A tyrosine stands out as the only aromatic residue at this site on a PqqD family protein from Nitrobacteraceae. It sits on a strand, beside a helix rich in aspartates and leucines. The binder is a nanobody, and every structure and binding outcome here is computed, not measured.

Target sequence: MKIQLAPGTTLTSIEGKDVLFSVKTGDSYGLNETAARMVRLGIESGLEKAANQMAEEYSVEPSEIRADIDDLVKDLLQLKLVQTLSDQGA

Starting nanobody: QWQLVESGGGLVQAGGSLRLSCTASGFTIRHFRMGWYRQTAGNEREWVAFITPGGIWSYADSVKGRFTISRDNAKNTVYLQMNSLKPEDTAVYYCAASLLDNIGVLHWGQGTPVTVSS

Computed backbone of the complex, before any changes:
């Protein structure tokens, strides 16, 4: 499954800090470097490939990284900062 | 059986710093959105900051740049580092745990008083 940023939402790195910003609400949200990488890879390659790639980089089981990704994506969906590609309709 | 216990409050001069801690017992904070709220007499509790299970955080405008929320799941503890404190930060600070699927707080701490003198 792949994700995309919700309309009006940006992910920007400023002075080494990763920030999600919503133009619609004016709210900003901080993320650590690992969480930001999960979002970028989830957009580029999908959540499963993101989990496998990061598990290899950190020398841990993919299931451990996937649990962290699942928590992050649940947060992002509830904050309306991302959408799944299945939310695009057809 | 479950409990949130705040500590680290006290009296501090304006411009000073305090670090609040909130330790959970009876449940793990791993899957909870953890937050800090504060309350002055005669007012409703004001949200201060939250940090989600997935590592997203946000702050009320009145504390941005001065306060930092963090969590340590291994210690079952959430922290609030408060720098550059102002007299208007005087309040009882409450730790809170909620689930993102739930619009309400499931667990409140007892509160820790913070007084910032001018």
């Amino acid at each position: 499954m792949k994700i995309q940023l919700a309309p009006g939402t940006t992910l920007t790195s400023i002075e080494g800090k990763d920030v999600l910003f919503s133009v619609k609400t004016g709210d900003s949200y901080g993320l650590n470097e690992t969480a930001a990488r999960m979002v970028r890879l989830g957009i580029e390659s999908g959540l499963e490939k993101a989990a496998n790639q990061m598990a290899e980089e950190y020398s841990v089981e993919p299931s451990e990284i996937r649990a962290d990704i699942d928590d992050l994506v649940k947060d992002l969906l509830q904050l309306k900062l991302v959408q799944t590609l299945s939310d695009q309709g057809a | 059986q479950w409990q949130l216990v705040e500590s680290g409050g006290g009296l501090v001069q304006a411009g000073g710093s305090l670090r609040l801690s909130c330790t959970a017992s009876g449940f793990t904070i791993r899957h909870f959105r953890m937050g800090w709220y504060r309350q002055t007499a005669g007012n409703e509790r004001e949200w201060v900051a939250f940090i989600t299970p997935g590592g997203i955080w946000s702050y009320a405008d009145s504390v941005k740049g001065r306060f930092t929320i963090s969590r340590d799941n291994a210690k079952n503890t959430v922290y609030l580092q408060m720098n550059s404190l102002k007299p208007e930060d005087t309040a009882v600070y409450y730790c809170a745990a909620s689930l993102l699927d739930n619009i309400g707080v499931l667990h409140w701490g007892q509160g820790t008083p913070v007084t910032v003198s001018s």

Numbering runs sequentially along each chain, with no antibody scheme, and residues belong to the binder unless marked as the target's. In the starting model, the CDR2 loop spans the strand around target Y29 and the helix around target D75, while CDR1 and CDR3 also reach the helix. Each mutant is made from, and compared with, the working design, the best so far.

## Mutant 1: T52R, D101T

Is any binding penalty predicted for T52R with D101T? Yes, a large one. T52 in CDR2 hydrogen-bonds to target D75, and D101 in CDR3 makes a backbone hydrogen bond to target Q78. The mutant cannot be placed reliably. Arginine complements aspartate in charge, but may be too long for threonine's spot.

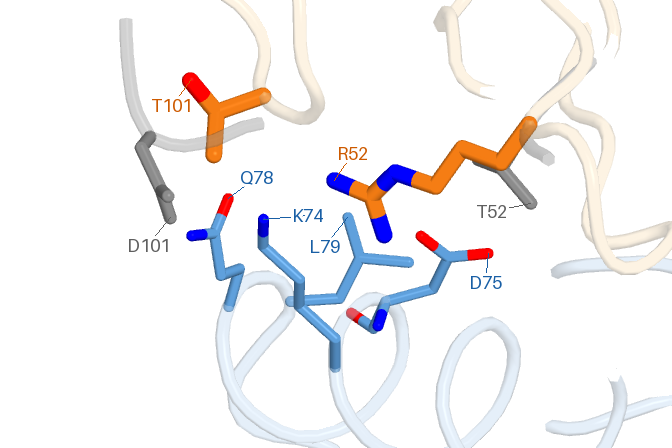
T52R and D101T overlaid on the earlier pose near target K74, D75 and Q78, with old side chains gray, new ones orange and target residues blue. Dashes in these pictures mark polar contacts in a single prediction; the text goes by what most predictions agree on, which may be fewer bonds.

## Mutant 2: F50S, P53Y

Would F50S with P53Y give a better binder? No, a far worse one is predicted, with no dependable pose. In CDR2, F50 rests against target Y29 and P53 against target D71. Serine probably gives up the aromatic packing, and tyrosine may crowd the helix.

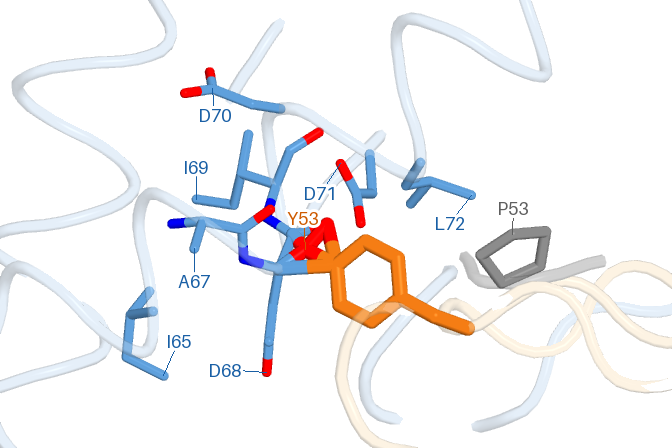
P53Y beside target D68, D71 and L72.

## Mutant 3: L99Y, L100R

Does binding survive L99Y and L100R intact? No, it is predicted to weaken. In CDR3, L99 has no lasting contact, while L100 lies against target D75 and Q78. The mutant's placement is uncertain, so contacts cannot say which mutation is responsible.

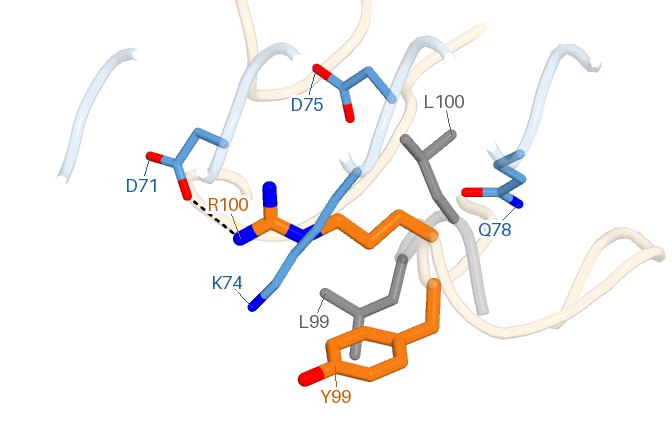
L99Y and L100R with target D71, K74, D75 and Q78.

## Mutant 4: F50I, W57V

What's the likely effect of F50I with W57V? A large loss in predicted binding. W57 in CDR2 pairs backbone to backbone with target G30 and covers target G30, L31 and N32. No clear pose emerges, but replacing the rings of both F50 and W57 plausibly strips packing from the target's strand.

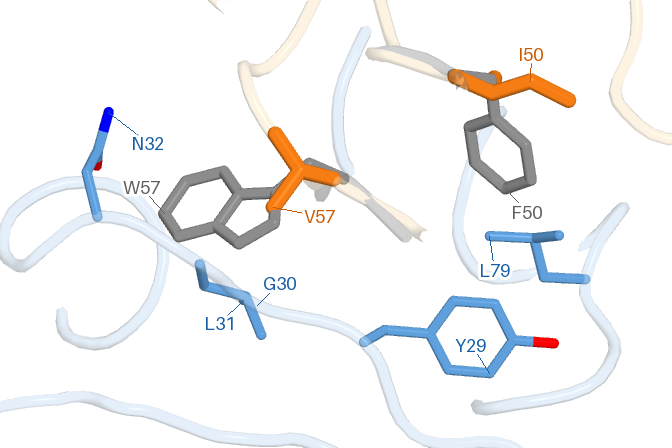
F50I and W57V overlaid on the earlier pose near target Y29, G30, L31 and N32.

## Mutant 5: P53N, I56R, W57L

Would P53N, I56R and W57L make the nanobody bind any differently? Yes, far more weakly by prediction. I56 in CDR2 nestles among target Y29, L72, L76 and L79, a greasy patch where burying a charge should be costly. With P53 and W57 also replaced and no trustworthy pose, that remains an inference.

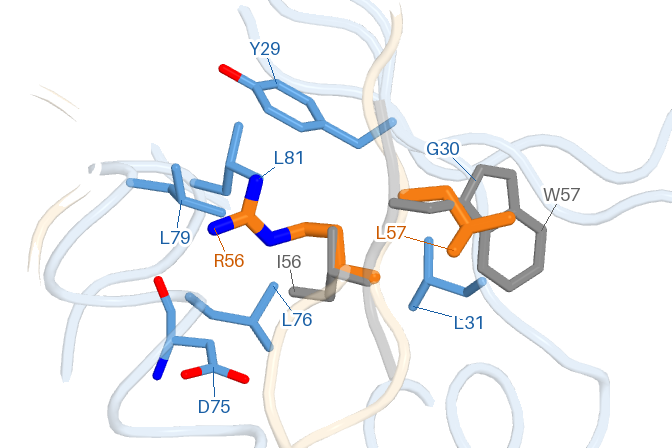
I56R and W57L overlaid on the earlier pose near target Y29, L31, L76 and L79.

## Mutant 6: P53I, G54A, L100R

Any binding penalty from P53I, G54A and L100R? None; the prediction is a large bonus. Where P53 leans on target D71, I53 makes a backbone hydrogen bond to target D75. A54 keeps glycine's backbone bond to that aspartate and adds packing against target D71 and L72. R100 forms salt bridges with target D71 and D75, which leucine cannot, though it nears the like-charged target K74.

Elsewhere, F50 gains target L79 and I56 gains target L31, while R30 loses its salt bridge to target D68. Snugger packing and charge pairing probably help, but no mutation is isolated, and L100R also appears in the weaker mutant 3. All three mutations enter the working design.

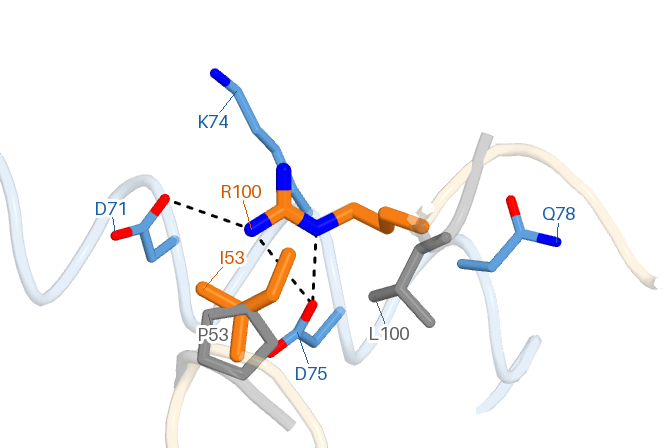
P53I and L100R with target D71, K74, D75 and Q78.

## Mutant 7: I56V, S58K

Would ordering I56V with S58K get you a better binder? No, a worse one is expected. Valine, a carbon shorter than isoleucine, no longer reaches target L72, and F50 loses target L79. In CDR2, K58 trades serine's hydrogen bond to the target S28 backbone for a salt bridge with target D27. The thinner hydrophobic packing seems the likelier cost.

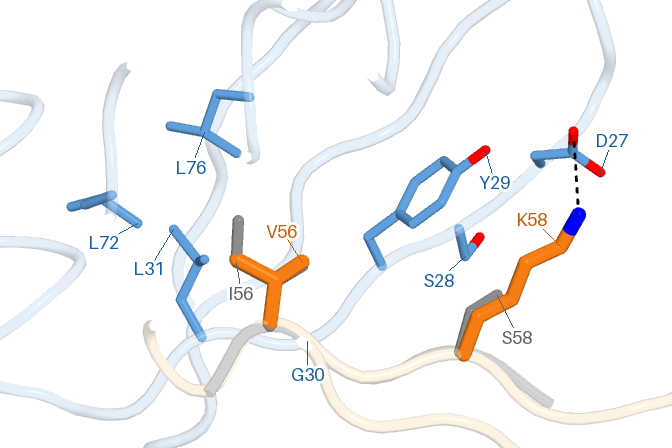
I56V and S58K with target D27, S28, Y29 and L72.

## Mutant 8: I29V, A54G, I56V

Does binding come through I29V, A54G and I56V intact? No, modelled binding weakens. Position 29 in CDR1 has no stable contact either way. G54 drops alanine's packing against target D71 and L72, and V56 loses target L72, L76 and L79. R30 regains target D68, but F50 and R100 also shed packing, suggesting a looser fit against the helix.

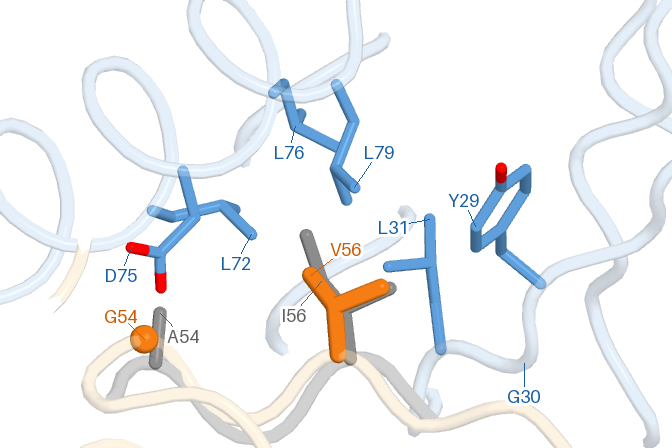
A54G and I56V with target Y29, L72, D75, L76 and L79.

## Mutant 9: I56V, W57F

What should you expect from I56V with W57F? A loss in predicted binding. V56 again falls short of target L72. F57 keeps the backbone bond to target G30, but its smaller ring misses target N32. F50 also loses target L79, and R100 target Q78. Either mutation could contribute.

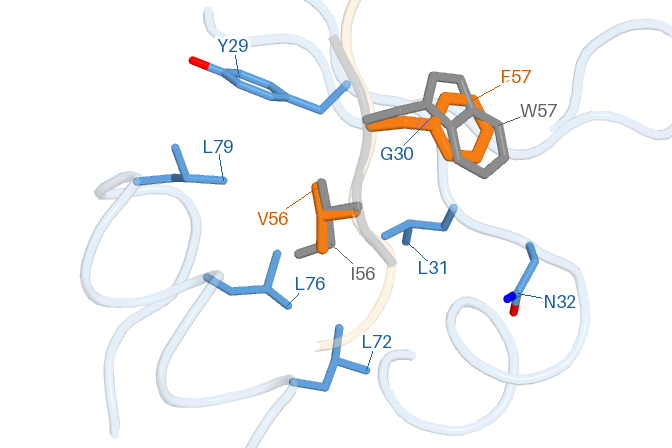
I56V and W57F with target G30, L31, N32 and L72.

## Mutant 10: I56V, S98A, I103L

Would I56V, S98A and I103L change how tightly the nanobody binds? Yes, it is predicted to bind more weakly. CDR3 positions 98 and 103 have no consistent contact before or after. The visible change is V56 losing target L72, which again points toward valine underfilling the patch.

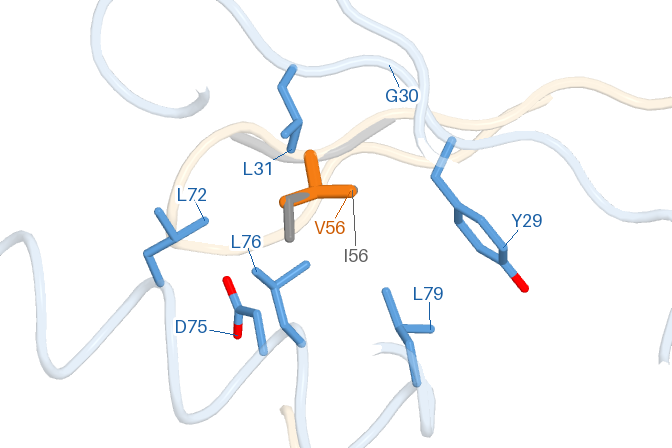
I56V among target Y29, L31, L72, L76 and L79.

## Mutant 11: S58K, I103L

Do S58K and I103L carry a binding penalty? No, they bring a predicted bonus, and both join the working design. K58 gives up serine's bond to target S28, stays against target Y29 and forms a salt bridge with target D27, this time with I56 in place. L103 makes no regular contact, so the charge pair is the likelier cause, though it is not tested alone.

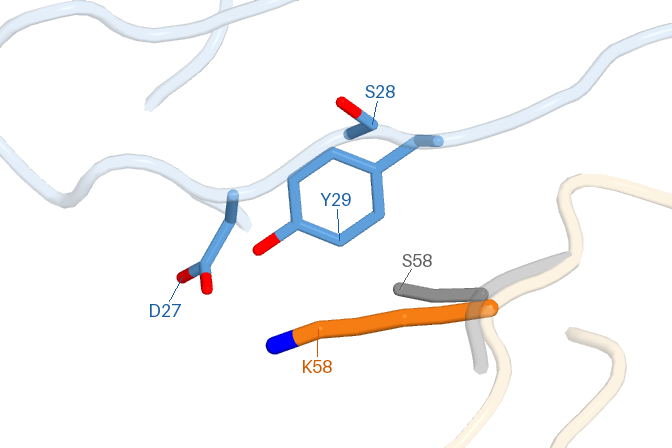
S58K beside target D27, S28 and Y29.

## Mutant 12: T52V, D101S

Would T52V with D101S make a better binder? No, a far worse one is predicted, and its pose is unresolved. D101 now only grazes target Q78, whereas T52 still hydrogen-bonds to target D75. Valine has threonine's shape without its hydroxyl, so losing that bond is the main suspect.

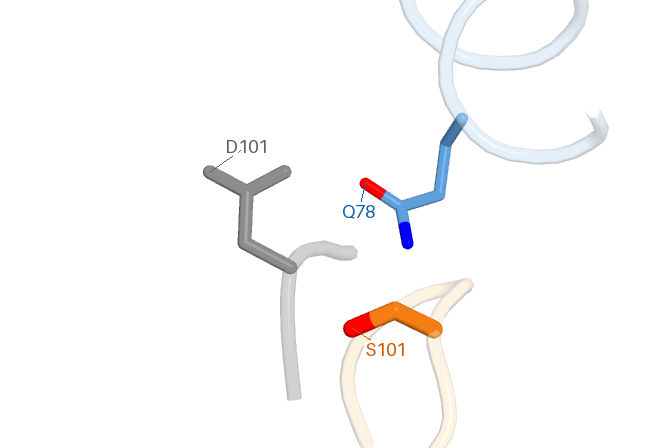
D101S overlaid on the earlier pose near target Q78.

## Mutant 13: F32Y, N102D

Does binding hold up under F32Y and N102D? Yes, and it is predicted to improve, so both are carried forward. Neither position 32 in CDR1 nor 102 in CDR3 steadily touches the target, before or after. The contacts do not explain this gain.

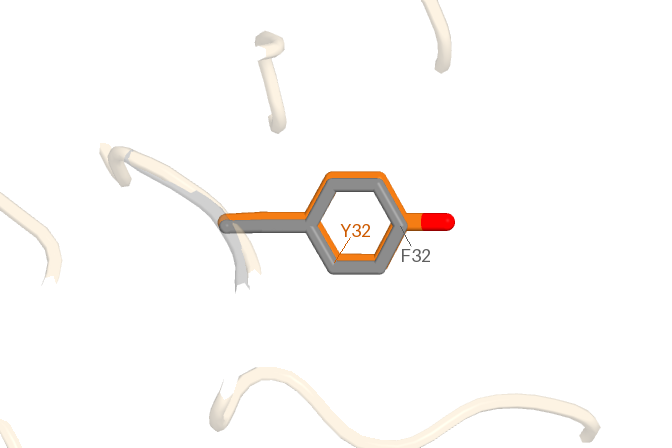
F32Y, with no target residue close enough to draw.

## Mutant 14: R30S, I56V, K58S

What's the likely effect of R30S, I56V and K58S? A large drop in computed binding. S30 in CDR1 loses arginine's salt bridge to target D71, and V56 loses target L72. S58 recovers the bond to target S28 but forfeits the bridge to target D27. These losses probably add up.

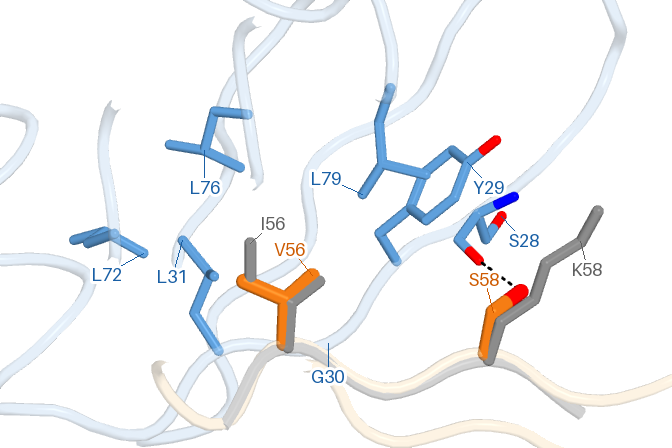
I56V and K58S with target S28, Y29, L31 and L72.

## Mutant 15: A54K, D101I

Would A54K with D101I leave binding any different? Yes, it is predicted to be far weaker, with no convincing pose. A54 sits close against target D71 and L72, where lysine may not fit despite the nearby acids. D101 only brushes target Q78, but its replacement could also matter.

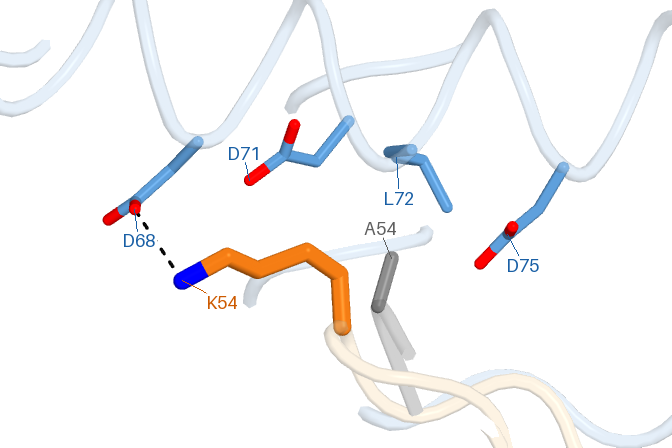
A54K with target D68, D71, L72 and D75.

## Mutant 16: T52D, A54Y, W57Q

Any binding penalty from T52D, A54Y and W57Q? Yes, a large one is predicted. The mutant has no reliable placement, but each mutation is suspect: D52 could repel target D75, Y54 could crowd the helix, and Q57 lacks the broad ring that covers target G30 through N32.

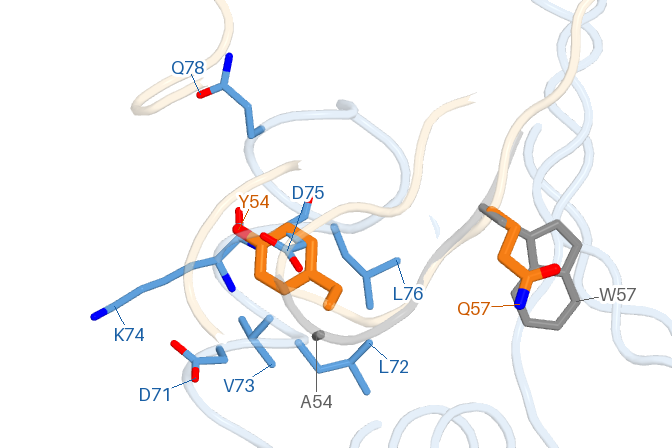
A54Y and W57Q overlaid on the earlier pose near target D71, L72 and D75.

## What this target wants

The best design is mutant 13, which carries F32Y, P53I, G54A, S58K, L100R, N102D and I103L. It is predicted to bind far better than the start, and its interface is modelled with confidence.

Final nanobody: QWQLVESGGGLVQAGGSLRLSCTASGFTIRHYRMGWYRQTAGNEREWVAFITIAGIWKYADSVKGRFTISRDNAKNTVYLQMNSLKPEDTAVYYCAASLRDDLGVLHWGQGTPVTVSS

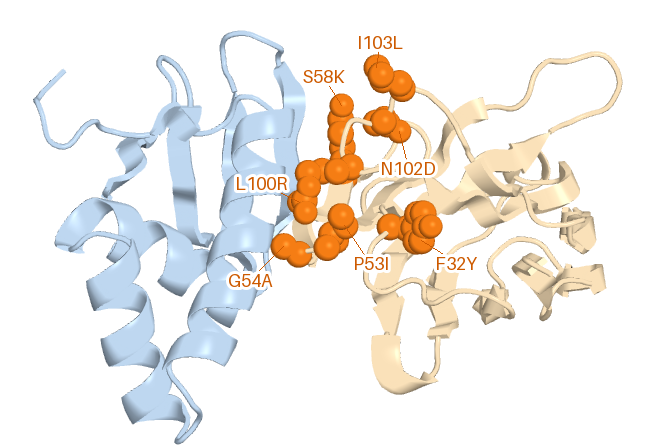
The whole final complex, with the target pale blue, the binder pale orange and side chains that differ from the start as orange spheres.

The predictions favor an interface carried by CDR2. Isoleucine at 56 fills the patch formed by target Y29, L31, L72, L76 and L79, flanked by aromatic F50 and W57, with W57 pairing its backbone with the target's strand. Against the helix, they favor threonine's hydroxyl at 52, isoleucine at 53 and a small alanine at 54, all hydrogen-bonded to target D75, the latter two through the backbone.

Around this core, the predictions favor positive side chains facing the target's aspartates: R30 at target D71, K58 at target D27, and R100 at target D71 and D75. They disfavor mutants that shorten or charge I56, replace T52, put bulk at 54, shrink the aromatic residues or remove the salt bridges. Because every mutant combines mutations, these preferences for single positions remain inferences.